Mutating a nanobody against UPF0434 protein SU32_16140

The target was UPF0434 protein SU32_16140, from Alphaproteobacteria.

Target sequence: MDEGEKAENVLLAGKMLQLLVCPLTKQSLKYDKERQELISLSARLAYPVRGGIPILLPSEARHLEEGDMAKKI

Starting nanobody, numbered sequentially along the chain: EVQLVESGGGLVQPGGSLRLSCAASGFTFSDNAMAWYRQAPGKGRELVAGISPVGSTYYADSVKGRFTISRDNAKNTLYLQMNSLRPEDTAVYYCAAFVVDYRTGRAYRHWGQGTLVTVSS

Structure prediction before any mutation:
């Protein structure tokens, strides 16, 4: 029997960024593969991705610094 | 418990149309991103189209202009309108939900069981 409701890791790639939104601002997120983070420029937060699983919880997020905001990628 | 049930697959001739539906339950449908994936014989599962909680959409290049994703939040139903179908669209089509567990913030992908679409003369 196939259990189609089994949860599995969400691997976020560039195209999938349009599917997730910041829980605080509802704006699109940007994926930083090197840091394994989902960046909300509008909330100035970086949400961690741990083991391929996005953690969309503000209390777990890193606060963006000026260098983070200046990147043009 | 999250449940996703696809329907609407079948055999269709090239150039034809089908509309897929995915009935969802066990989570707050309107708060979560939804997507359609497909898996052709001998290939991996690929993202076909996605729709965010706020209505933003994404389409794979191979289906742009032919497929339309939509959602009806009142009916907890996701749709895929497939027009101008080609033999290379033959695949099992899967509904997917990206459900955020509020307590942990973790986003998990849940799959339906799939519906077969065959495009053949």

All structures here were modeled, and the effects on binding are estimates that have not been tested experimentally.

1. The first candidate put A107L and R109I into CDR3. The starting nanobody had no reliable pose, so neither old residue had assignable contacts. With these mutations adopted, the target was predicted to be held far more tightly, and this became the working design. L107 packed against target L20 and P54 and made a backbone hydrogen bond with P54, while I109 rested on target E8 and A13. Branched hydrophobic side chains probably suited this largely nonpolar surface, though neither mutation could be credited alone.

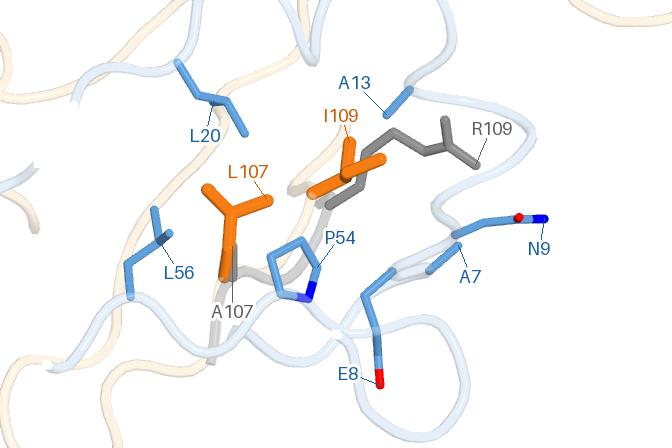
R109I and A107L, with old side chains in gray, new ones in orange, and target residues including E8, A13, L20 and P54 in blue. Here and below, any dashes link polar atoms that lie close in one sampled model; a bond that most other predictions lack is treated as absent in the text.

2. G50M and Y58E changed CDR2, where G50 had grazed target M16 and L19 and Y58 had lain against target K15. In this variant, the binder's predicted hold was far weaker. M50 packed against M16 and L19, and E58 touched L19 and formed a salt bridge with K15. However, the pose moved, bringing new contacts with target G4, A7 and V10 but costing others, including binder Y37's hydrogen bond to the target L12 backbone. Added bulk at 50 or the missing ring at 58 may have unseated the binder.

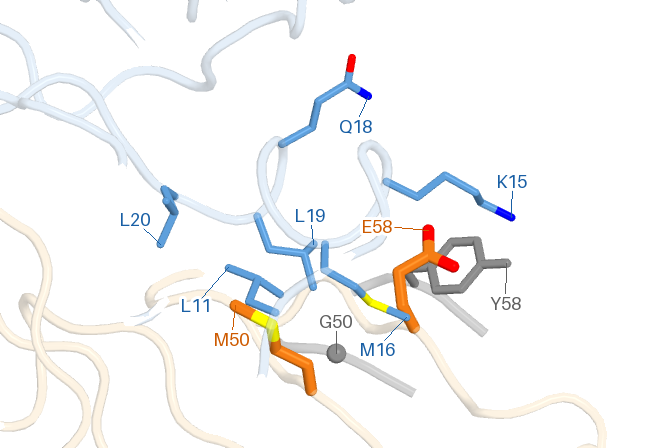
Y58E and G50M, with target residues including K15, M16 and L19.

3. Next came V54S in CDR2 with V100I and R103L in CDR3. V54 had no lasting target contact, while V100 and R103 only brushed target L56 and L57, respectively. The candidate was predicted to perform worse than the working design. I100 sat more firmly on L56, S54 and L103 made no steady contact, and binder I109 came off target A13. These small changes did not clearly explain the decline.

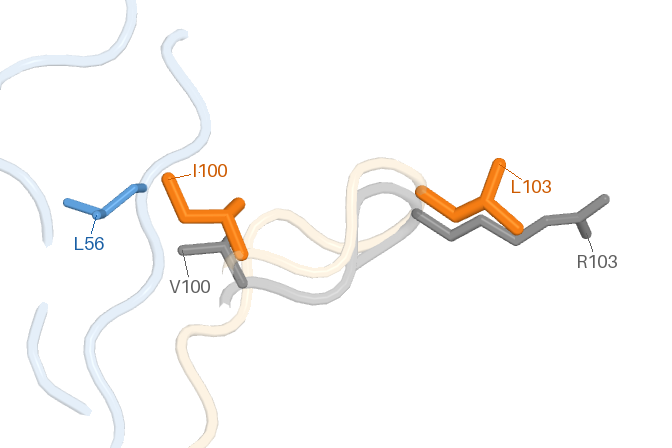
V100I and R103L, with target L56.

4. This candidate combined S52R in CDR2 with Y108A and I109L in CDR3. S52 had rested on target L19, Y108 had skimmed target I53, and I109 had covered target E8 and A13. Had the set been adopted, the target would have been held more weakly, by the prediction. R52 kept L19 and hydrogen-bonded to the target Q18 backbone, but A108 lost touch and L109 only grazed target A7, L11 and M16. The pose shifted, taking binder A35 and L47 off M16, which may have outweighed the new contacts.

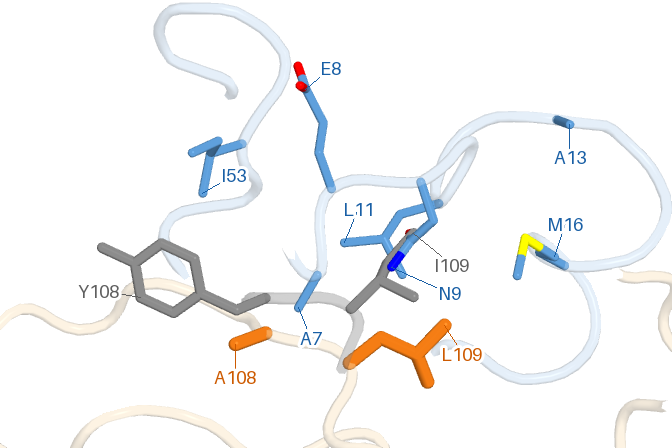
I109L and Y108A, with target residues including E8, L11, A13 and I53.

5. M34E in CDR1 came with I51V and T57P in CDR2. The old contacts were all faint: M34 with target M16, T57 with target L19, and I51 with both. The variant's modeled hold was weaker. E34 and P57 had no steady contact, and V51 just reached L19. Despite some new packing elsewhere, binder F98 left target A13 and binder Y37 lost its bond to target L12. Positions 34 and 51 usually face a nanobody's core, so a buried charge or a cavity may have disturbed the loops.

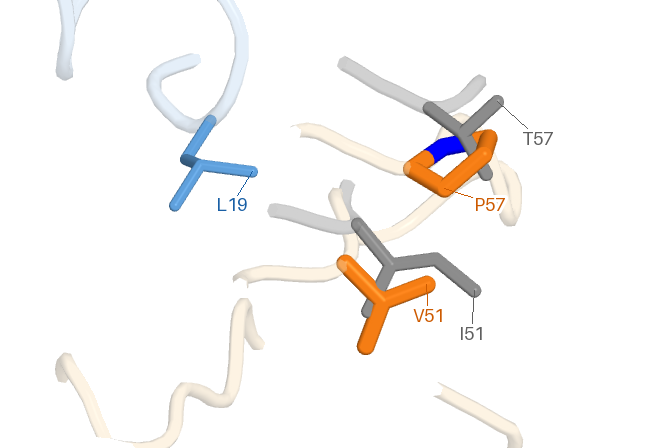
I51V and T57P, with target L19.

6. P53R in CDR2 was paired with I109L in CDR3, replacing a proline that sat on target V21 and an isoleucine that sat on target E8 and A13. Against the target, this candidate was computed to perform far worse than the working design. It could no longer be placed reliably. Trading a compact, rigid ring for a long charged chain beside a valine was a plausible cause, but I109L could also have contributed.

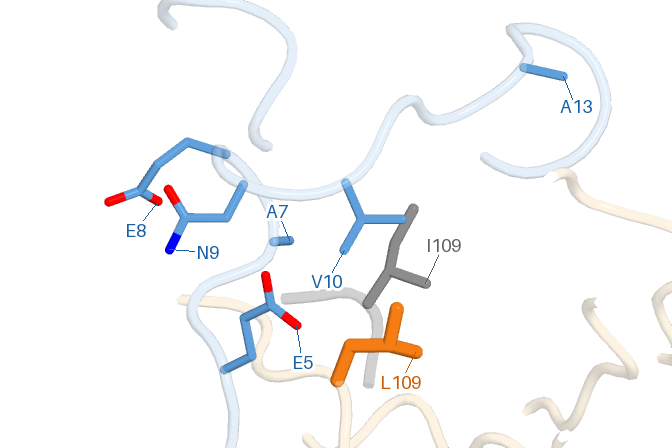
I109L, with target residues including E8, N9 and A13.

7. V99L changed a CDR3 residue with no steady target contact. Once it was adopted, the target was expected to be held more tightly, so it joined the working design. L99 did not engage the target either. Elsewhere, binder D31 gained a salt bridge with target K26, while binder L47 and I109 left target K15 and A13, respectively. The benefit was presumably indirect, perhaps through the way CDR3 settled against CDR1.

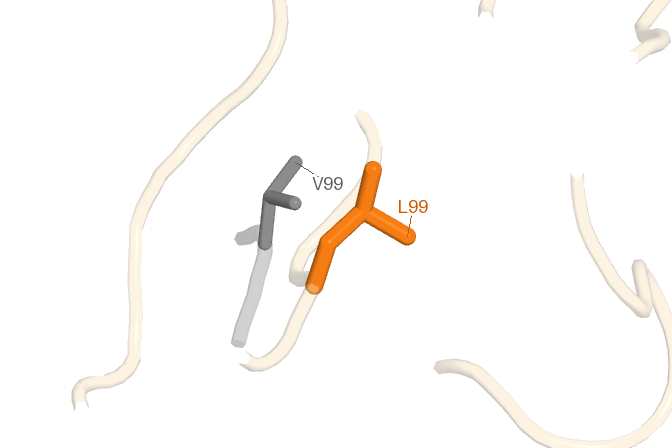
V99L, with no target residue near enough to draw.

8. L107H and I109V revisited CDR3. L107 had packed against target L20 and P54, with a backbone bond to P54, and I109 by then lay on target L12. In this variant, the predicted hold was far weaker. No dependable pose emerged. Histidine is more polar than leucine and valine is shorter than isoleucine, so the pair probably weakened the loop's hydrophobic anchoring.

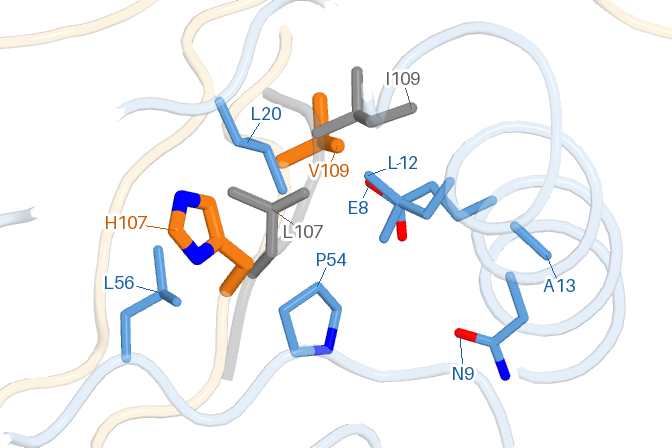
L107H and I109V, with target residues including L12, L20 and P54.

9. R103L was tried alone, replacing the CDR3 arginine that brushed target L57. The candidate was predicted to perform on par with the working design and was not kept. L103 made no lasting contact, suggesting that the arginine's light touch and its charge contributed little.

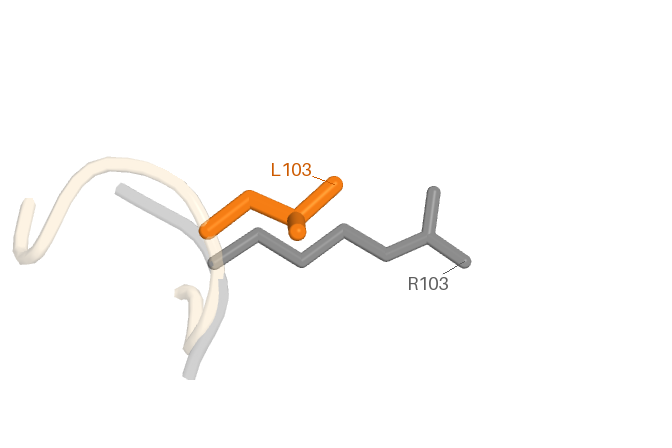
R103L, with no target residue within drawing range.

10. L107A and I109T replaced the CDR3 side chains lying on target L20 and P54 and on target L12, respectively. Had they been adopted, the target was expected to be held far more weakly. A107 retained its packing and backbone bond with P54 but no longer reached L20, while T109 only grazed target K6, and the pose moved. The backbone bond apparently could not hold the loop in place without larger nonpolar side chains.

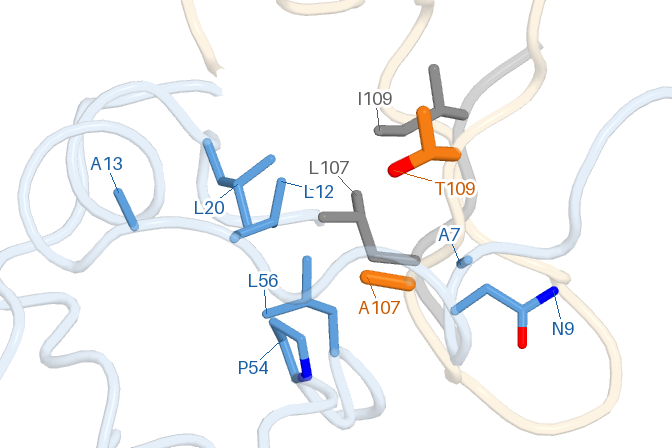
L107A and I109T, with target residues including L12, L20 and P54.

11. A33Y changed a CDR1 alanine that lightly touched target M16, L19 and L20. The binder's computed hold was far weaker in this variant. There was no trustworthy pose from which to read contacts. The space among those hydrophobic residues was probably too tight for a broad, rigid ring with a polar tip.

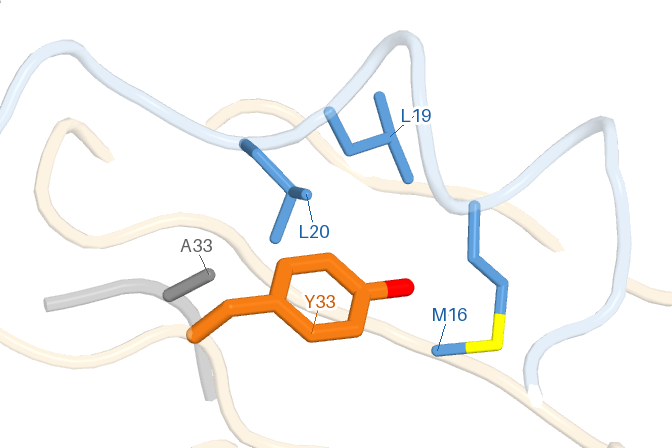
A33Y, with target M16, L19 and L20.

12. S56P replaced a CDR2 serine at the edge of target L19. Against the target, it was predicted to do about as well as the working design, which stayed unchanged. P56 still only skimmed L19, while binder S52 gained a hydrogen bond to that residue's backbone and binder V54 met target V21. The loop seemed to tolerate proline, but the extra contacts brought no evident benefit.

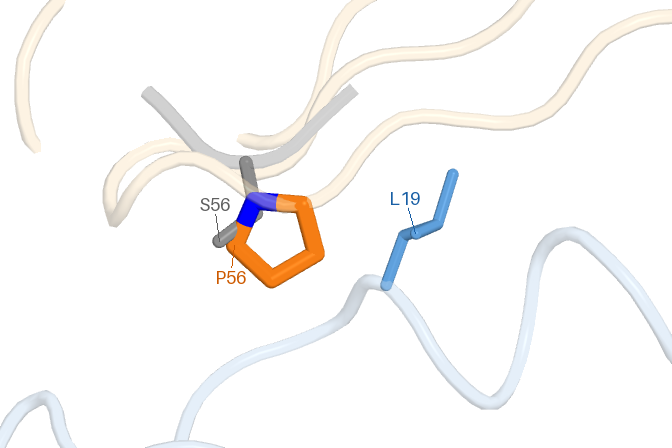
S56P, with target L19.

13. V54S and S56I in CDR2 were combined with V100I in CDR3. V54 had no steady partner, S56 grazed target L19, and V100 now rested on target L56. Had these been adopted, the target would have been held about equally tightly in the model, and they were left out. I56 packed against L19, I100 stayed on L56, and S54 remained free. These sites were probably too peripheral for more hydrophobic bulk to pay off.

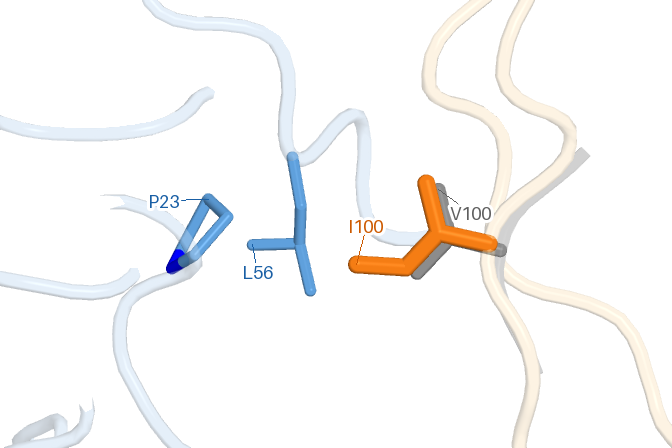
V100I, with target P23 and L56.

14. A33P in CDR1 accompanied L107A and I109T in CDR3. On the target, A33 had brushed M16, L19 and L20, L107 had covered L20 and P54, and I109 had met L12. The variant's predicted hold was far weaker. P33 packed against L19 and L20, but A107 kept only its P54 contacts, T109 scarcely reached target V10, and the binder shifted. Whatever proline added, it apparently could not make up for the smaller CDR3 side chains.

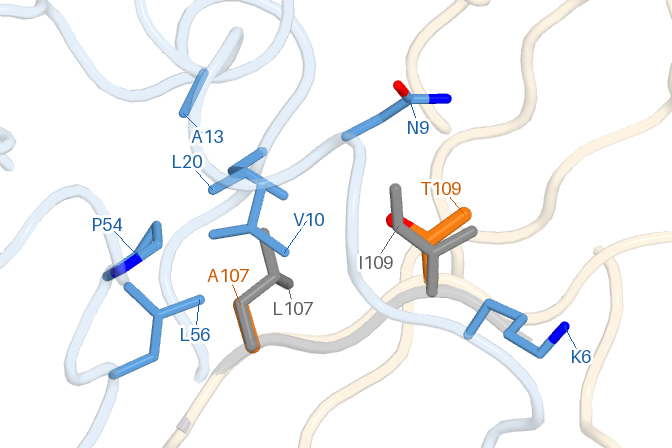
L107A and I109T, with target residues including V10, L20 and P54.

15. P53Y replaced the CDR2 proline resting on target V21. This candidate was predicted to perform far worse than the working design. Y53 kept V21 and also reached target K26, while binder A35 left target M16. Those contacts hardly explained so large a drop. Since the candidate carrying P53R also fared badly, proline's small size or its restraint of the loop may have mattered.

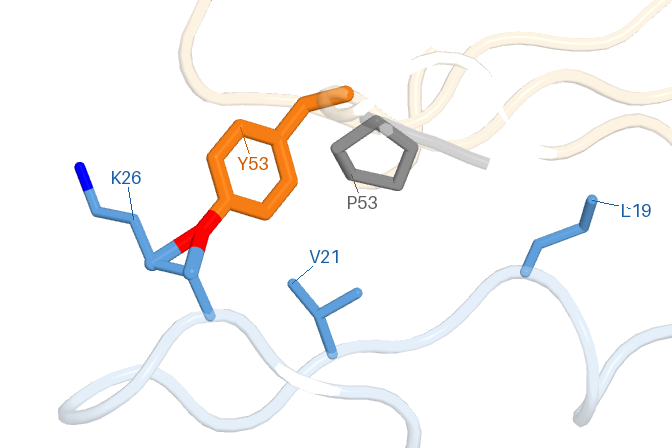
P53Y, with target L19, V21 and K26.

16. A33M in CDR1, V54S in CDR2 and Y102G in CDR3 came together. A33 had lightly touched target M16, L19 and L20, and the other two had no steady contact. With this set adopted, the target was predicted to be held more tightly, and it became the working design. M33 packed against M16, L19 and L20, while S54 and G102 stayed clear. Binder A35 and I109 came off target M16 and L12, respectively. Flexible methionine plausibly filled a space that tyrosine could not fit, though A33M was never tested alone.

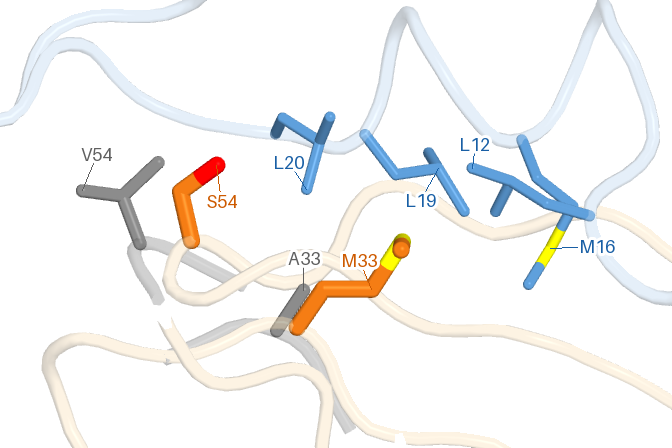
A33M and V54S, with target L12, M16, L19 and L20.

17. Y58Q in CDR2 and V100M in CDR3 replaced a tyrosine lying on target K15 and M16 and a valine lying on target L56. In this variant, the modeled hold was weaker. M100 kept L56, while Q58 touched K15 and target L19 and hydrogen-bonded to target Q18, but lost M16. K15 also gained a salt bridge with binder D61 and a hydrogen bond with the binder Y59 backbone. Exposed polar bonds compete with water and may not have repaid the lost aromatic packing, although V100M could have shared the blame.

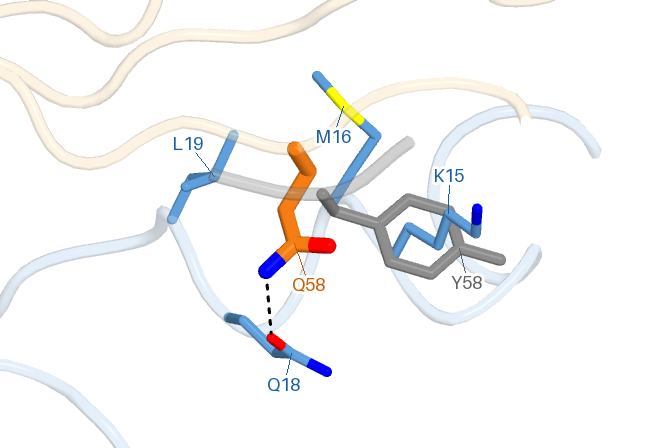
Y58Q, with target K15, M16, Q18 and L19.

The best design overall was candidate 16, carrying A33M, V54S, V99L, Y102G, A107L and R109I. It had a confidently modeled interface and was predicted to bind far better than the starting nanobody.

Final sequence: EVQLVESGGGLVQPGGSLRLSCAASGFTFSDNMMAWYRQAPGKGRELVAGISPSGSTYYADSVKGRFTISRDNAKNTLYLQMNSLRPEDTAVYYCAAFLVDGRTGRLYIHWGQGTLVTVSS

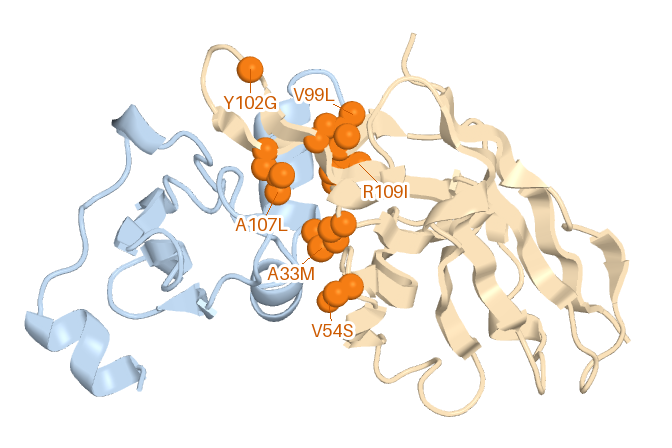
The whole final complex, with the target in pale blue, the binder in pale orange and the side chains that differ from the start as orange spheres.

The predictions favored a binder that covered two mostly hydrophobic stretches of the target, L11 to V21 and I53 to L56. Binder L107 bridged them at target L20 and P54, and did best paired with isoleucine at 109, which ended up against target E8. Backbone hydrogen bonds from binder G105 and L107 to target L56 and P54 secured CDR3, with binder V100 also on L56. Around target M16, L19 and L20, the preferred design had a flexible nonpolar side chain at 33, supported by binder L47, S52 and the aromatic Y58 and F98. Binder P53 sat on target V21, and framework Y37 and W111 met target L11. Salt bridges joined binder D31 to target K26 and binder R106 to target E5, and leucine at 99 helped without a steady contact of its own.

The predictions disfavored smaller or more polar residues at binder positions 107 and 109 together, tyrosine at 33, and large replacements for P53. Candidates that enlarged G50 or S52, put a charge at 34 or removed the Y58 ring also lost ground, though always alongside other mutations. Keeping the hydrophobic anchors seated appeared to matter more than adding contacts.